# Design review of an antibody Fv against a Fido domain protein

The binder covers a patch on a Fido domain-containing protein from Lentilactobacillus. The patch consists of a helix near the C-terminus, the loop leading into it, and an earlier loop that runs into another helix.

Target sequence: MNYLTKDDLIEINRLVIAAAQEGTVGVADPHGLETIVQQPSQQFFGREAYPNIWLKAAFLLQKITKKPVFFDGNKRTAFMATAFFLDLNNYSLKVSAQDGQDLVMETTLSADTEEQMVKIALFIKENSTLITR

Starting design: VH: QVQLVQSGAEVKKPGASVKVSCKAFGYLSTNDILHWVRQAPGQGLEWVGWILEELDYIRYAQKFQGRVTMTRDTSISTAYMELSRLRSDDTAVYYCARVRVDGNSGMDSWGQGTMVTVSS VL: DIQMTQSPSSVSASVGDRVTIACQASQYVDNALNWYQQRPGKAPQLLIYKATSLQSGVPSRFSGSGSGTDFTLTINSLQPEDFATYYCQQRQKLPLTFGGGTKLEIK

Predicted complex (target, then binder):
């Protein structure tokens, strides 16, 4: 499993702000960012807290969206980080622009729960395909 | 539309194990979350854990960790909860309940419950 | 763990009355709050999800309100079938936890 680094997330935020030509680049919550980077690989009682790529991807989307660690661009950063994480692990997220916006908006409007994370994970799994390189 | 039907009442001695079954009739997706909830006589509801087959995702309440095992056999649409090293305070009605993945709802379908009595 | 405190623990009321049941979470739970009805000898049934949304088939005399830590279930114009025990349940954080219940009895 290949994981995003803190620097990866910072660079993704910089890119989404640059593309928007609006907003402030930077980390508003450094501790929160560190937690988001470390949690996808965490283990409890010898078992992974997030035991598959789908739950790990859903964690990234949900936590970056719900716990804004950047000054601006958190929603777009969350979506791009999720897509990049999947690509690092040989999956392509195949969603329309509208479906991507709807996923992020549903995540924003929903409570930050593990049940919601499961829904996000199932959506990502259903809409991802293995990359043949 | 799903109906959850559980196995019959059981009487066990302290230290034994019990395995409760929950069979689904009608549509139950592998994406749906199956919960187990118990209720001691005259008491409130207590969450035991959940299982989601599609993501191989299982979580237990800490007090049951190490004593409970939840499984599903999707070929026969049946889920199981096994509780080991039974104590008298495990006497309760055990419910299975479904949460739909395509909804924002709670436990919207419940089994009829299985009474487990632990006495010497 | 998030503790859920319901009040009152019991209430006596007459058919046609309005009843309110309070539920307080020990920590913030956003709108991740459900209400269940349990008739004697029966399994619980979902009434309300996301604090305010009625489950399909639930009569409009039931309503939920609140967010964060303080929640209320209101039953307008009680019917004979509404005499049951009511539980709130948070789904913000595992383990999922229920309130102690409110028993609604006929007066």
């Amino acid at each position: 499993m290949n994981y995003l680094t803190k620097d990866d997330l910072i660079e993704i935020n910089r890119l989404v702000i640059a593309a928007a030509q609006e907003g402030t680049v930077g980390v508003a919550d450094p501790h929160g960012l560190e937690t988001i980077v470390q949690q996808p690989s965490q283990q409890f009682f010898g078992r992974e807290a997030y035991p598959n790529i789908w739950l790990k991807a859903a964690f990234l989307l949900q936590k970056i969206t719900k716990k804004p660690v950047f000054f601006d661009g958190n929603k777009r950063t969350a979506f791009m980080a999720t897509a990049f994480f999947l690509d690092l692990n040989n999956y392509s997220l195949k969603v329309s622009a509208q479906d991507g916006q709807d996923l992020v908006m549903e995540t924003t409007l929903s409570a930050d729960t593990e049940e919601q994370m499961v829904k996000i994970a199932l959506f990502i799994k259903e809409n991802s395909t293995l990359i043949t390189r | 539309q799903v109906q959850l039907v559980q196995s019959g009442a059981e009487v066990k001695k302290p230290g034994a194990s019990v395995k409760v079954s929950c069979k689904a009739f009608g549509y139950l997706s592998t994406n749906d979350i199956l919960h187990w909830v118990r209720q001691a006589p005259g008491q409130g509801l207590e969450w035991v854990g959940w299982i989601l087959e599609e993501l191989d995702y299982i979580r237990y309440a800490q007090k049951f960790q190490g004593r409970v095992t939840m499984t599903r056999d999707t070929s026969i649409s049946t889920a199981y909860m096994e509780l080991s090293r039974l104590r008298s305070d495990d006497t309760a009605v055990y419910y299975c309940a479904r949460v739909r993945v395509d909804g924002n709802s709670g436990m919207d379908s419940w089994g009829q419950g299985t009474m487990v009595t632990v006495s010497s | 763990d998030i503790q859920m405190t319901q009040s009152p623990s019991s209430v006596s009321a007459s058919v046609g009355d309005r009843v309110t049941i309070a539920c307080q979470a020990s920590q913030y739970v956003d709108n991740a709050l459900n209400w269940y009805q349990q008739r004697p000898g029966k399994a619980p049934q979902l009434l309300i999800y996301k604090a305010t949304s009625l489950q399909s088939g639930v009569p409009s005399r039931f309503s939920g309100s609140g967010s964060g830590t303080d929640f209320t279930l209101t039953i307008n114009s009680l019917q004979p079938e509404d005499f049951a025990t009511y539980y709130c349940q948070q789904r913000q954080k595992l383990p999922l936890t229920f309130g102690g219940g409110t028993k609604l009895e006929i007066k």

All structures here are computed, and every verdict on binding is a prediction rather than a measurement. Numbering is sequential along each chain. Binder residues carry VH or VL, and residues without a prefix are the target's. Each round modifies the working design, the best so far, and its changes carry forward only where stated.

## 1. VH Asn31Arg

VH Asn31Arg leaves the Fv a far stronger predicted binder. The asparagine in CDR-H1 rests against target Leu122. Arginine keeps that contact and reaches Glu126 to form a salt bridge, which probably accounts for the gain. The change enters the working design.

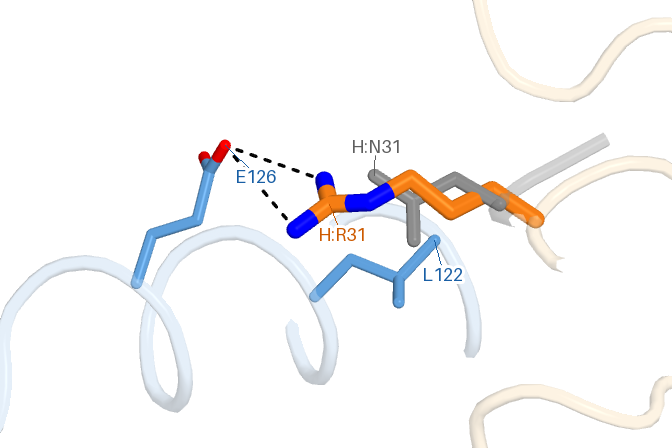
VH Asn31Arg beside Leu122 and Glu126, with the old side chain gray, the new one orange and target residues blue. Here and below, any dashes link polar atoms that lie close in one sampled model; some don't hold up in repeat predictions, and the text doesn't count them.

## 2. VH Arg31Tyr + VH Arg59Lys

For VH Arg31Tyr + VH Arg59Lys, the computed call is much weaker binding than the working design. No reliable pose emerges. Tyrosine cannot keep the salt bridge to Glu126, but its effect cannot be separated from replacing the CDR-H2 arginine that grazes Ala49 and Glu114.

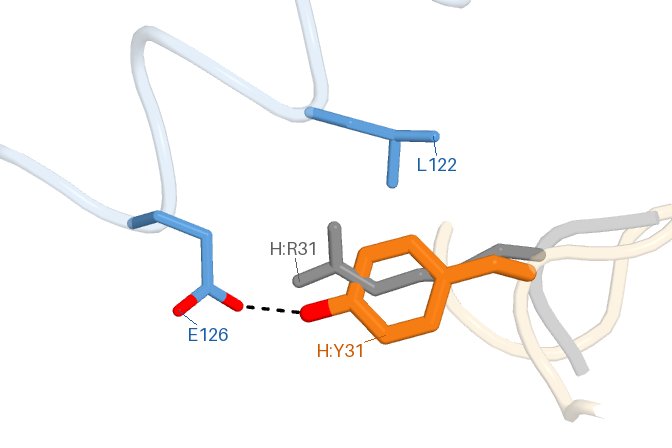
VH Arg31Tyr with target Leu122 and Glu126.

## 3. VH Tyr57Val + VL Ala32Asn

I read VH Tyr57Val + VL Ala32Asn as a predicted loss for binding. The CDR-H2 tyrosine lies against target Pro51, Leu55 and Val118 and hydrogen-bonds to Glu114, whereas valine only brushes target Leu55. VH Trp50 also shifts its contacts from Glu114 and Glu115 to Val118. VL position 32 stays peripheral, so the missing ring is the likelier cause.

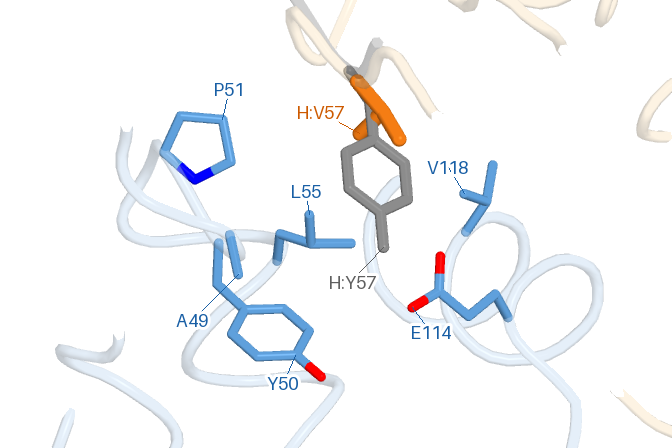
VH Tyr57Val with target Pro51, Leu55, Glu114 and Val118.

## 4. VH Glu54Tyr

VH Glu54Tyr makes the Fv a weaker binder in the model. Both residues at this CDR-H2 position contact Leu122 and make a backbone hydrogen bond to Lys125. Tyrosine leans on that lysine but gives up the salt bridge, suggesting that charge matters more than bulk here. Framework residue VH Gln65 also loses contact with Phe45.

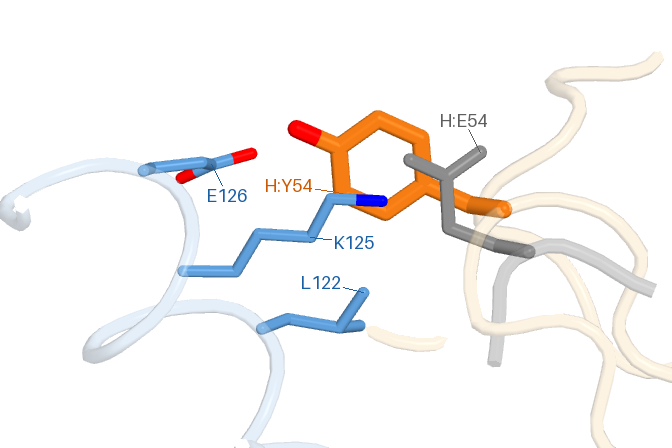
VH Glu54Tyr with target Leu122, Lys125 and Glu126.

## 5. VH Trp50Asn + VH Arg59Val

With VH Trp50Asn + VH Arg59Val, predicted binding falls far below the working design. The CDR-H2 tryptophan covers Glu114 and Glu115, and neither replacement holds a steady target contact. VL Asp30 also comes away from Ala111. Losing the broad indole surface plausibly hurts, though the pair does not isolate it.

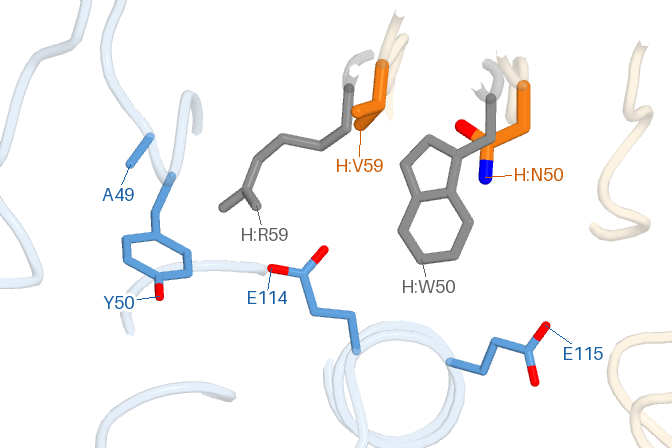
VH Trp50Asn + VH Arg59Val with target Ala49, Tyr50, Glu114 and Glu115.

## 6. VH Ile33Asn + VL Ala32Val

As I see it, VH Ile33Asn + VL Ala32Val makes little difference to predicted binding. VH position 33 skims Glu115 either way, while the larger CDR-L1 valine settles against Thr113. Elsewhere, contacts form with Arg47, Ala49 and Val118 as others to Ala111, Glu115 and Lys119 lapse, perhaps cancelling out. The working design stays as it is.

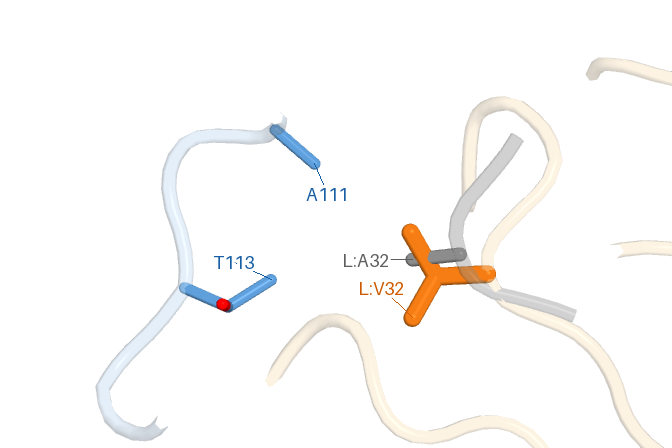
VL Ala32Val with target Ala111 and Thr113.

## 7. VH Glu54Ile + VL Gln92Ser

VH Glu54Ile + VL Gln92Ser yields a weaker predicted binder. Isoleucine keeps the Leu122 contact and the backbone hydrogen bond but cannot pair with the charge of Lys125. In CDR-L3, the shorter serine loses glutamine's hydrogen bond to the Asp112 backbone. Either loss could contribute, and a new hydrogen bond from VH Arg59 to the Glu48 backbone apparently does not compensate.

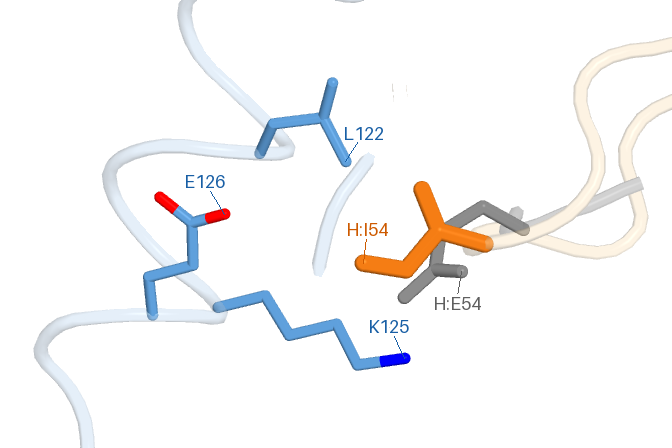
VH Glu54Ile with target Leu122, Lys125 and Glu126.

## 8. VH Arg59Leu

The computed call on VH Arg59Leu is weakened binding. Arginine makes only glancing contact with Ala49 and Glu114, leucine makes none that persists, and VL Asp30 loses Ala111. These small differences hardly explain the result, though a positive charge near Glu114 may be useful.

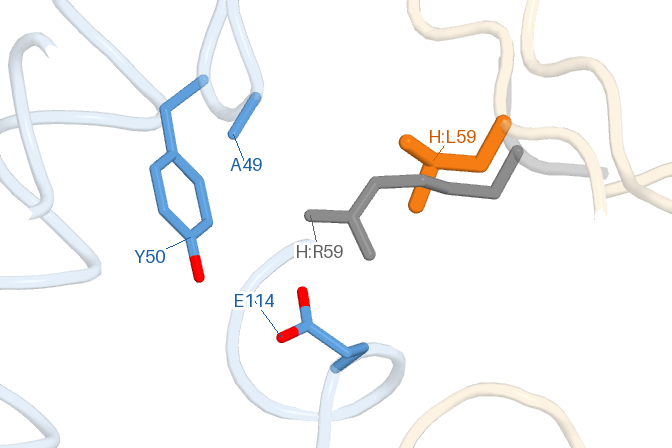
VH Arg59Leu with target Ala49, Tyr50 and Glu114.

## 9. VL Asp30Tyr + VL Leu94Tyr

I count VL Asp30Tyr + VL Leu94Tyr as a large predicted loss. In the working design, the CDR-L1 aspartate meets Ala111 and the CDR-L3 leucine meets Glu114. Two bulky rings may crowd this area, but the variant has no trustworthy pose to show whether either does.

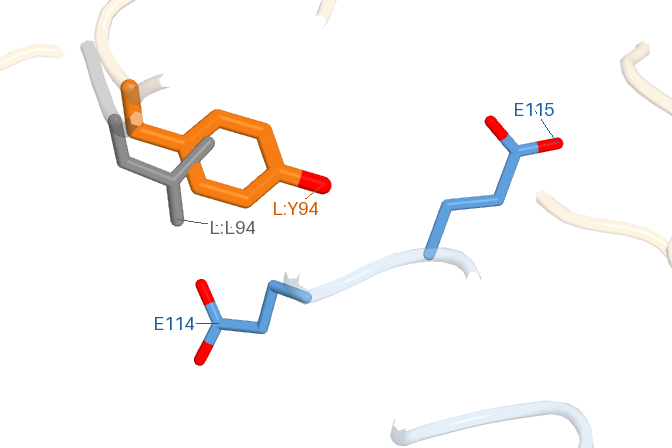
VL Leu94Tyr with target Glu114 and Glu115.

## 10. VH Trp50Tyr + VH Arg59Ile

VH Trp50Tyr + VH Arg59Ile leaves an Fv expected to bind more weakly. Tyrosine trades tryptophan's packing for a hydrogen bond to Glu114, and isoleucine finds no lasting partner. Packing also lapses between VH Leu52 and Val118, VL Asp30 and Ala111, and VL Arg91 and Glu115. The loss is milder than in round 5, possibly because a ring remains, although VH position 59 differs too.

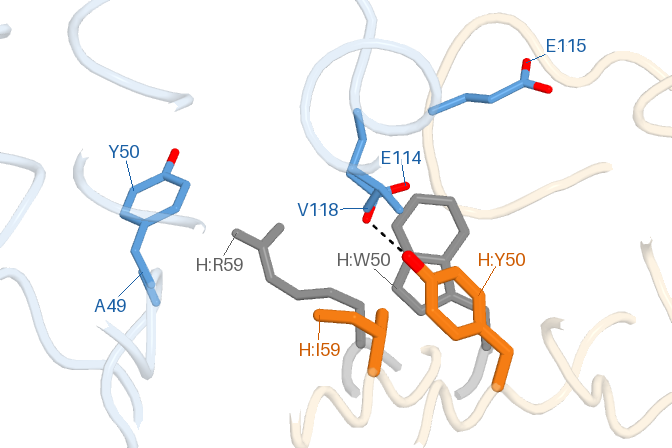
VH Trp50Tyr + VH Arg59Ile with target Ala49, Glu114, Glu115 and Val118.

## 11. VL Gln92Glu

For VL Gln92Glu, modelled binding weakens relative to the working design. Glutamate has nearly the shape of glutamine but lacks its hydrogen-bond donor, and the bond to the Asp112 backbone disappears. A negative charge beside that acidic residue probably adds to the cost.

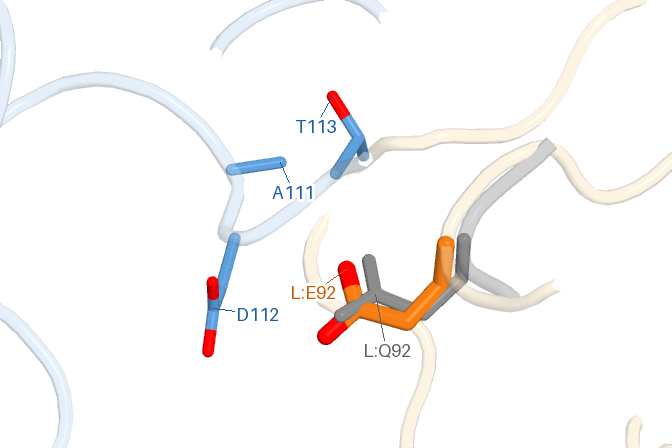
VL Gln92Glu with target Ala111, Asp112 and Thr113.

## 12. VH Arg31Asn + VH Leu52Asp

To my eye, VH Arg31Asn + VH Leu52Asp is a severe loss for predicted binding. The variant cannot be placed with confidence, so the explanation is inferred. The reversion removes the arginine favored in round 1, and aspartate puts a charge where the CDR-H2 leucine meets hydrophobic Val118.

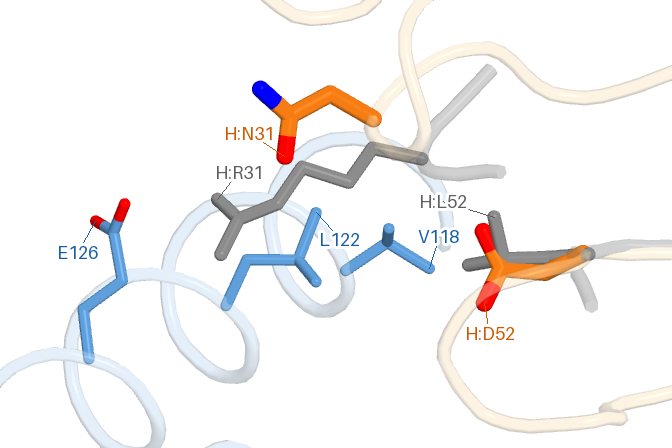
VH Arg31Asn + VH Leu52Asp laid onto the earlier design's pose, with target Val118, Leu122 and Glu126.

## 13. VH Val101Ser + VH Ser105Phe

VH Val101Ser + VH Ser105Phe makes the Fv a stronger predicted binder. In CDR-H3, the new serine gives up valine's close fit against Val118, Lys119 and Leu122. The phenylalanine, replacing a serine that scarcely reaches Glu115, spreads across Glu115, Gln116 and Lys119, and VH Gln62 picks up Phe45. The ring may profit from the carbon stems of those polar side chains, but neither change is tested alone. Both carry forward.

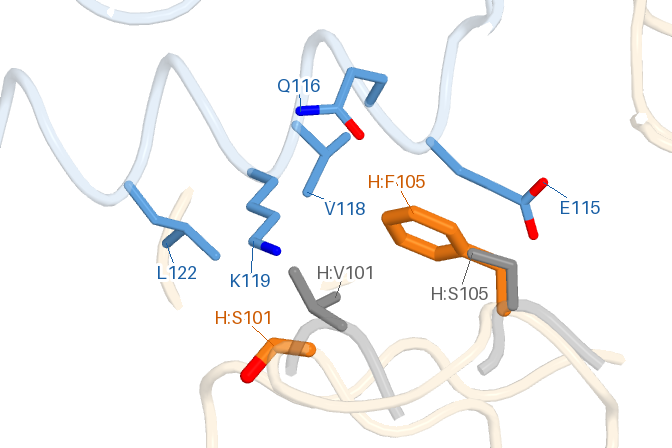
VH Val101Ser + VH Ser105Phe with target Glu115, Gln116, Val118, Lys119 and Leu122.

## 14. VH Tyr57Pro

On VH Tyr57Pro, the prediction is sharply weakened binding. There is no dependable pose to inspect. Proline lacks both the ring that contacts target Pro51, Leu55 and Val118 and a hydroxyl to offer Glu114, and it may also distort the CDR-H2 backbone.

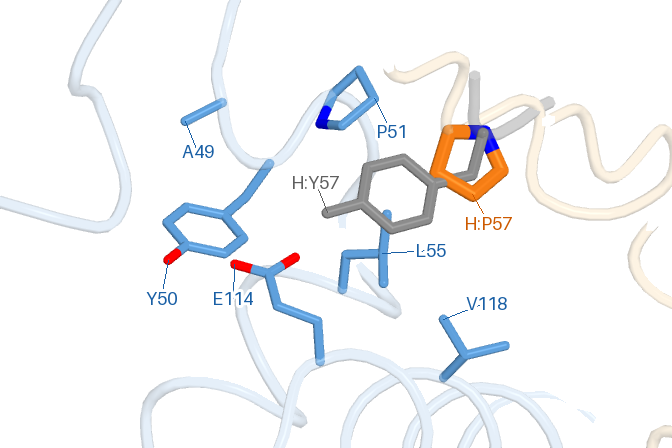
VH Tyr57Pro with target Pro51, Leu55, Glu114 and Val118.

## 15. VH Leu52Val + VL Asn31Asp

I take VH Leu52Val + VL Asn31Asp as a predicted gain. Valine keeps the contact with Val118, which VH Ile33 and VH Leu55 now share, and VH Ile33 also closes on Glu115. The smaller side chain may let its neighbors approach. VL position 31 only grazes Ala111 before and after, but a contribution from its charge cannot be excluded. Both changes join the working design.

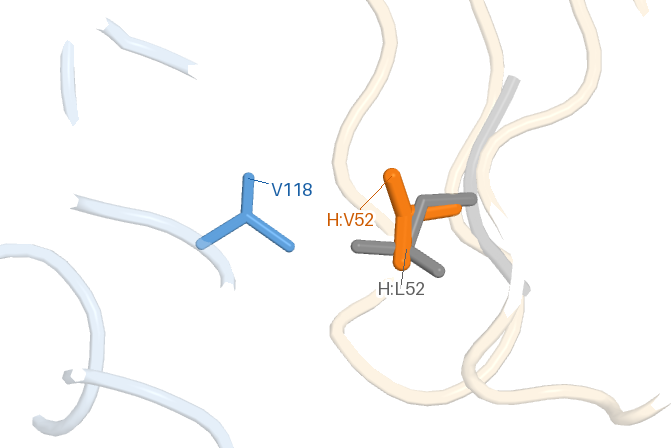
VH Leu52Val with target Val118.

## 16. VL Gln92Met

VL Gln92Met leaves the Fv about as good a binder in the model. Methionine loses the hydrogen bond to the Asp112 backbone but lies against that residue instead, apparently an even trade. The working design keeps glutamine.

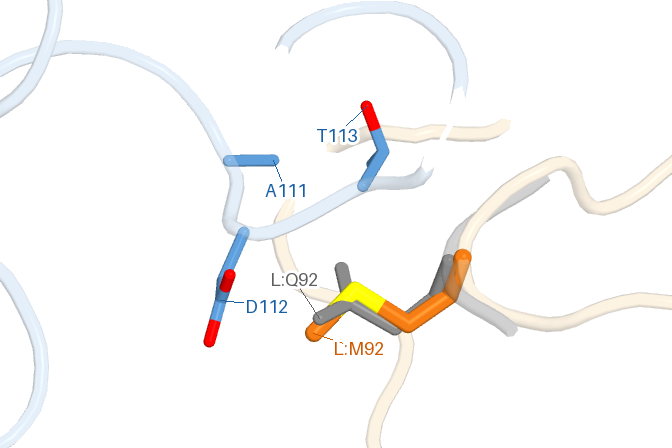
VL Gln92Met with target Ala111, Asp112 and Thr113.

## 17. VL Arg91Phe

With VL Arg91Phe, computed binding is weaker than in the working design. The CDR-L3 arginine both rests against Glu115 and forms a salt bridge with it. Phenylalanine keeps the contact and adds Thr113, which seems too little to replace the charge pair.

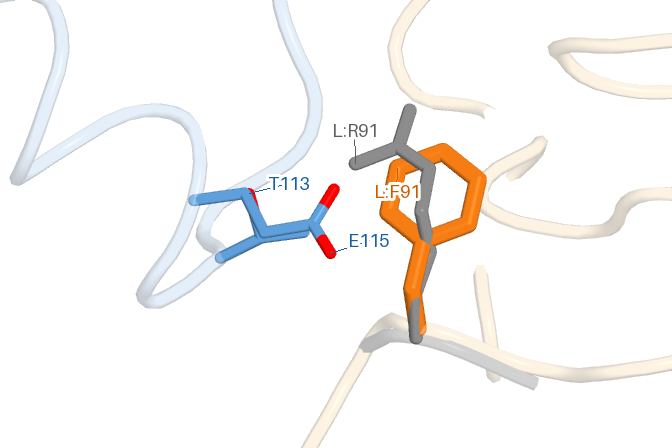
VL Arg91Phe with target Thr113 and Glu115.

## What the target wants from a binder

The best design is that of round 15, carrying VH Asn31Arg + VH Leu52Val + VH Val101Ser + VH Ser105Phe + VL Asn31Asp. It is predicted to bind far better than the start, with a confidently modelled interface.

Final design: VH: QVQLVQSGAEVKKPGASVKVSCKAFGYLSTRDILHWVRQAPGQGLEWVGWIVEELDYIRYAQKFQGRVTMTRDTSISTAYMELSRLRSDDTAVYYCARVRSDGNFGMDSWGQGTMVTVSS VL: DIQMTQSPSSVSASVGDRVTIACQASQYVDDALNWYQQRPGKAPQLLIYKATSLQSGVPSRFSGSGSGTDFTLTINSLQPEDFATYYCQQRQKLPLTFGGGTKLEIK

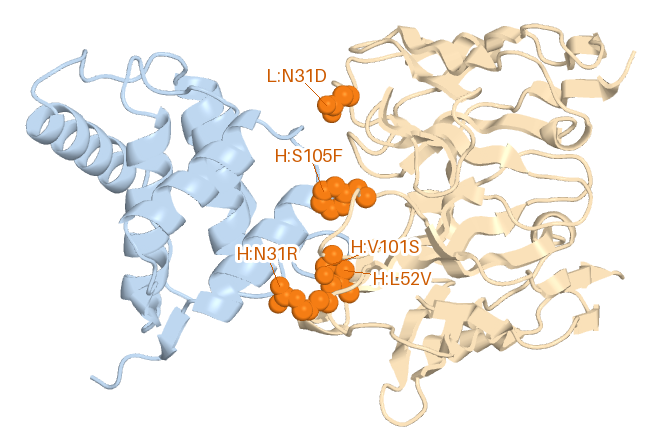
The final complex, with the target pale blue, the binder pale orange and side chains that differ from the start as orange spheres.

The predictions favor complementary charges along the target helix: VH Arg31 for Glu126, VH Glu54 for Lys125 and VL Arg91 for Glu115. They also favor keeping VH Arg59, which pairs with Glu114 in the final model.

Between these charges, they favor aliphatic side chains around Val118 and Leu122, supplied by VH Ile33, VH Val52 and VH Leu55. Broad aromatic rings suit VH positions 50, 57 and 105, though the evidence for 50, 52 and 105 comes from paired changes. Beside Asp112, VL position 92 accepts neutral glutamine or methionine.

The predictions argue against trading salt bridges for hydrophobic contact, shrinking the CDR-H2 aromatics, or placing an acid at VL position 92. Aspartate at VH position 52 and tyrosines at VL positions 30 and 94 also look worth avoiding, although none is tested alone.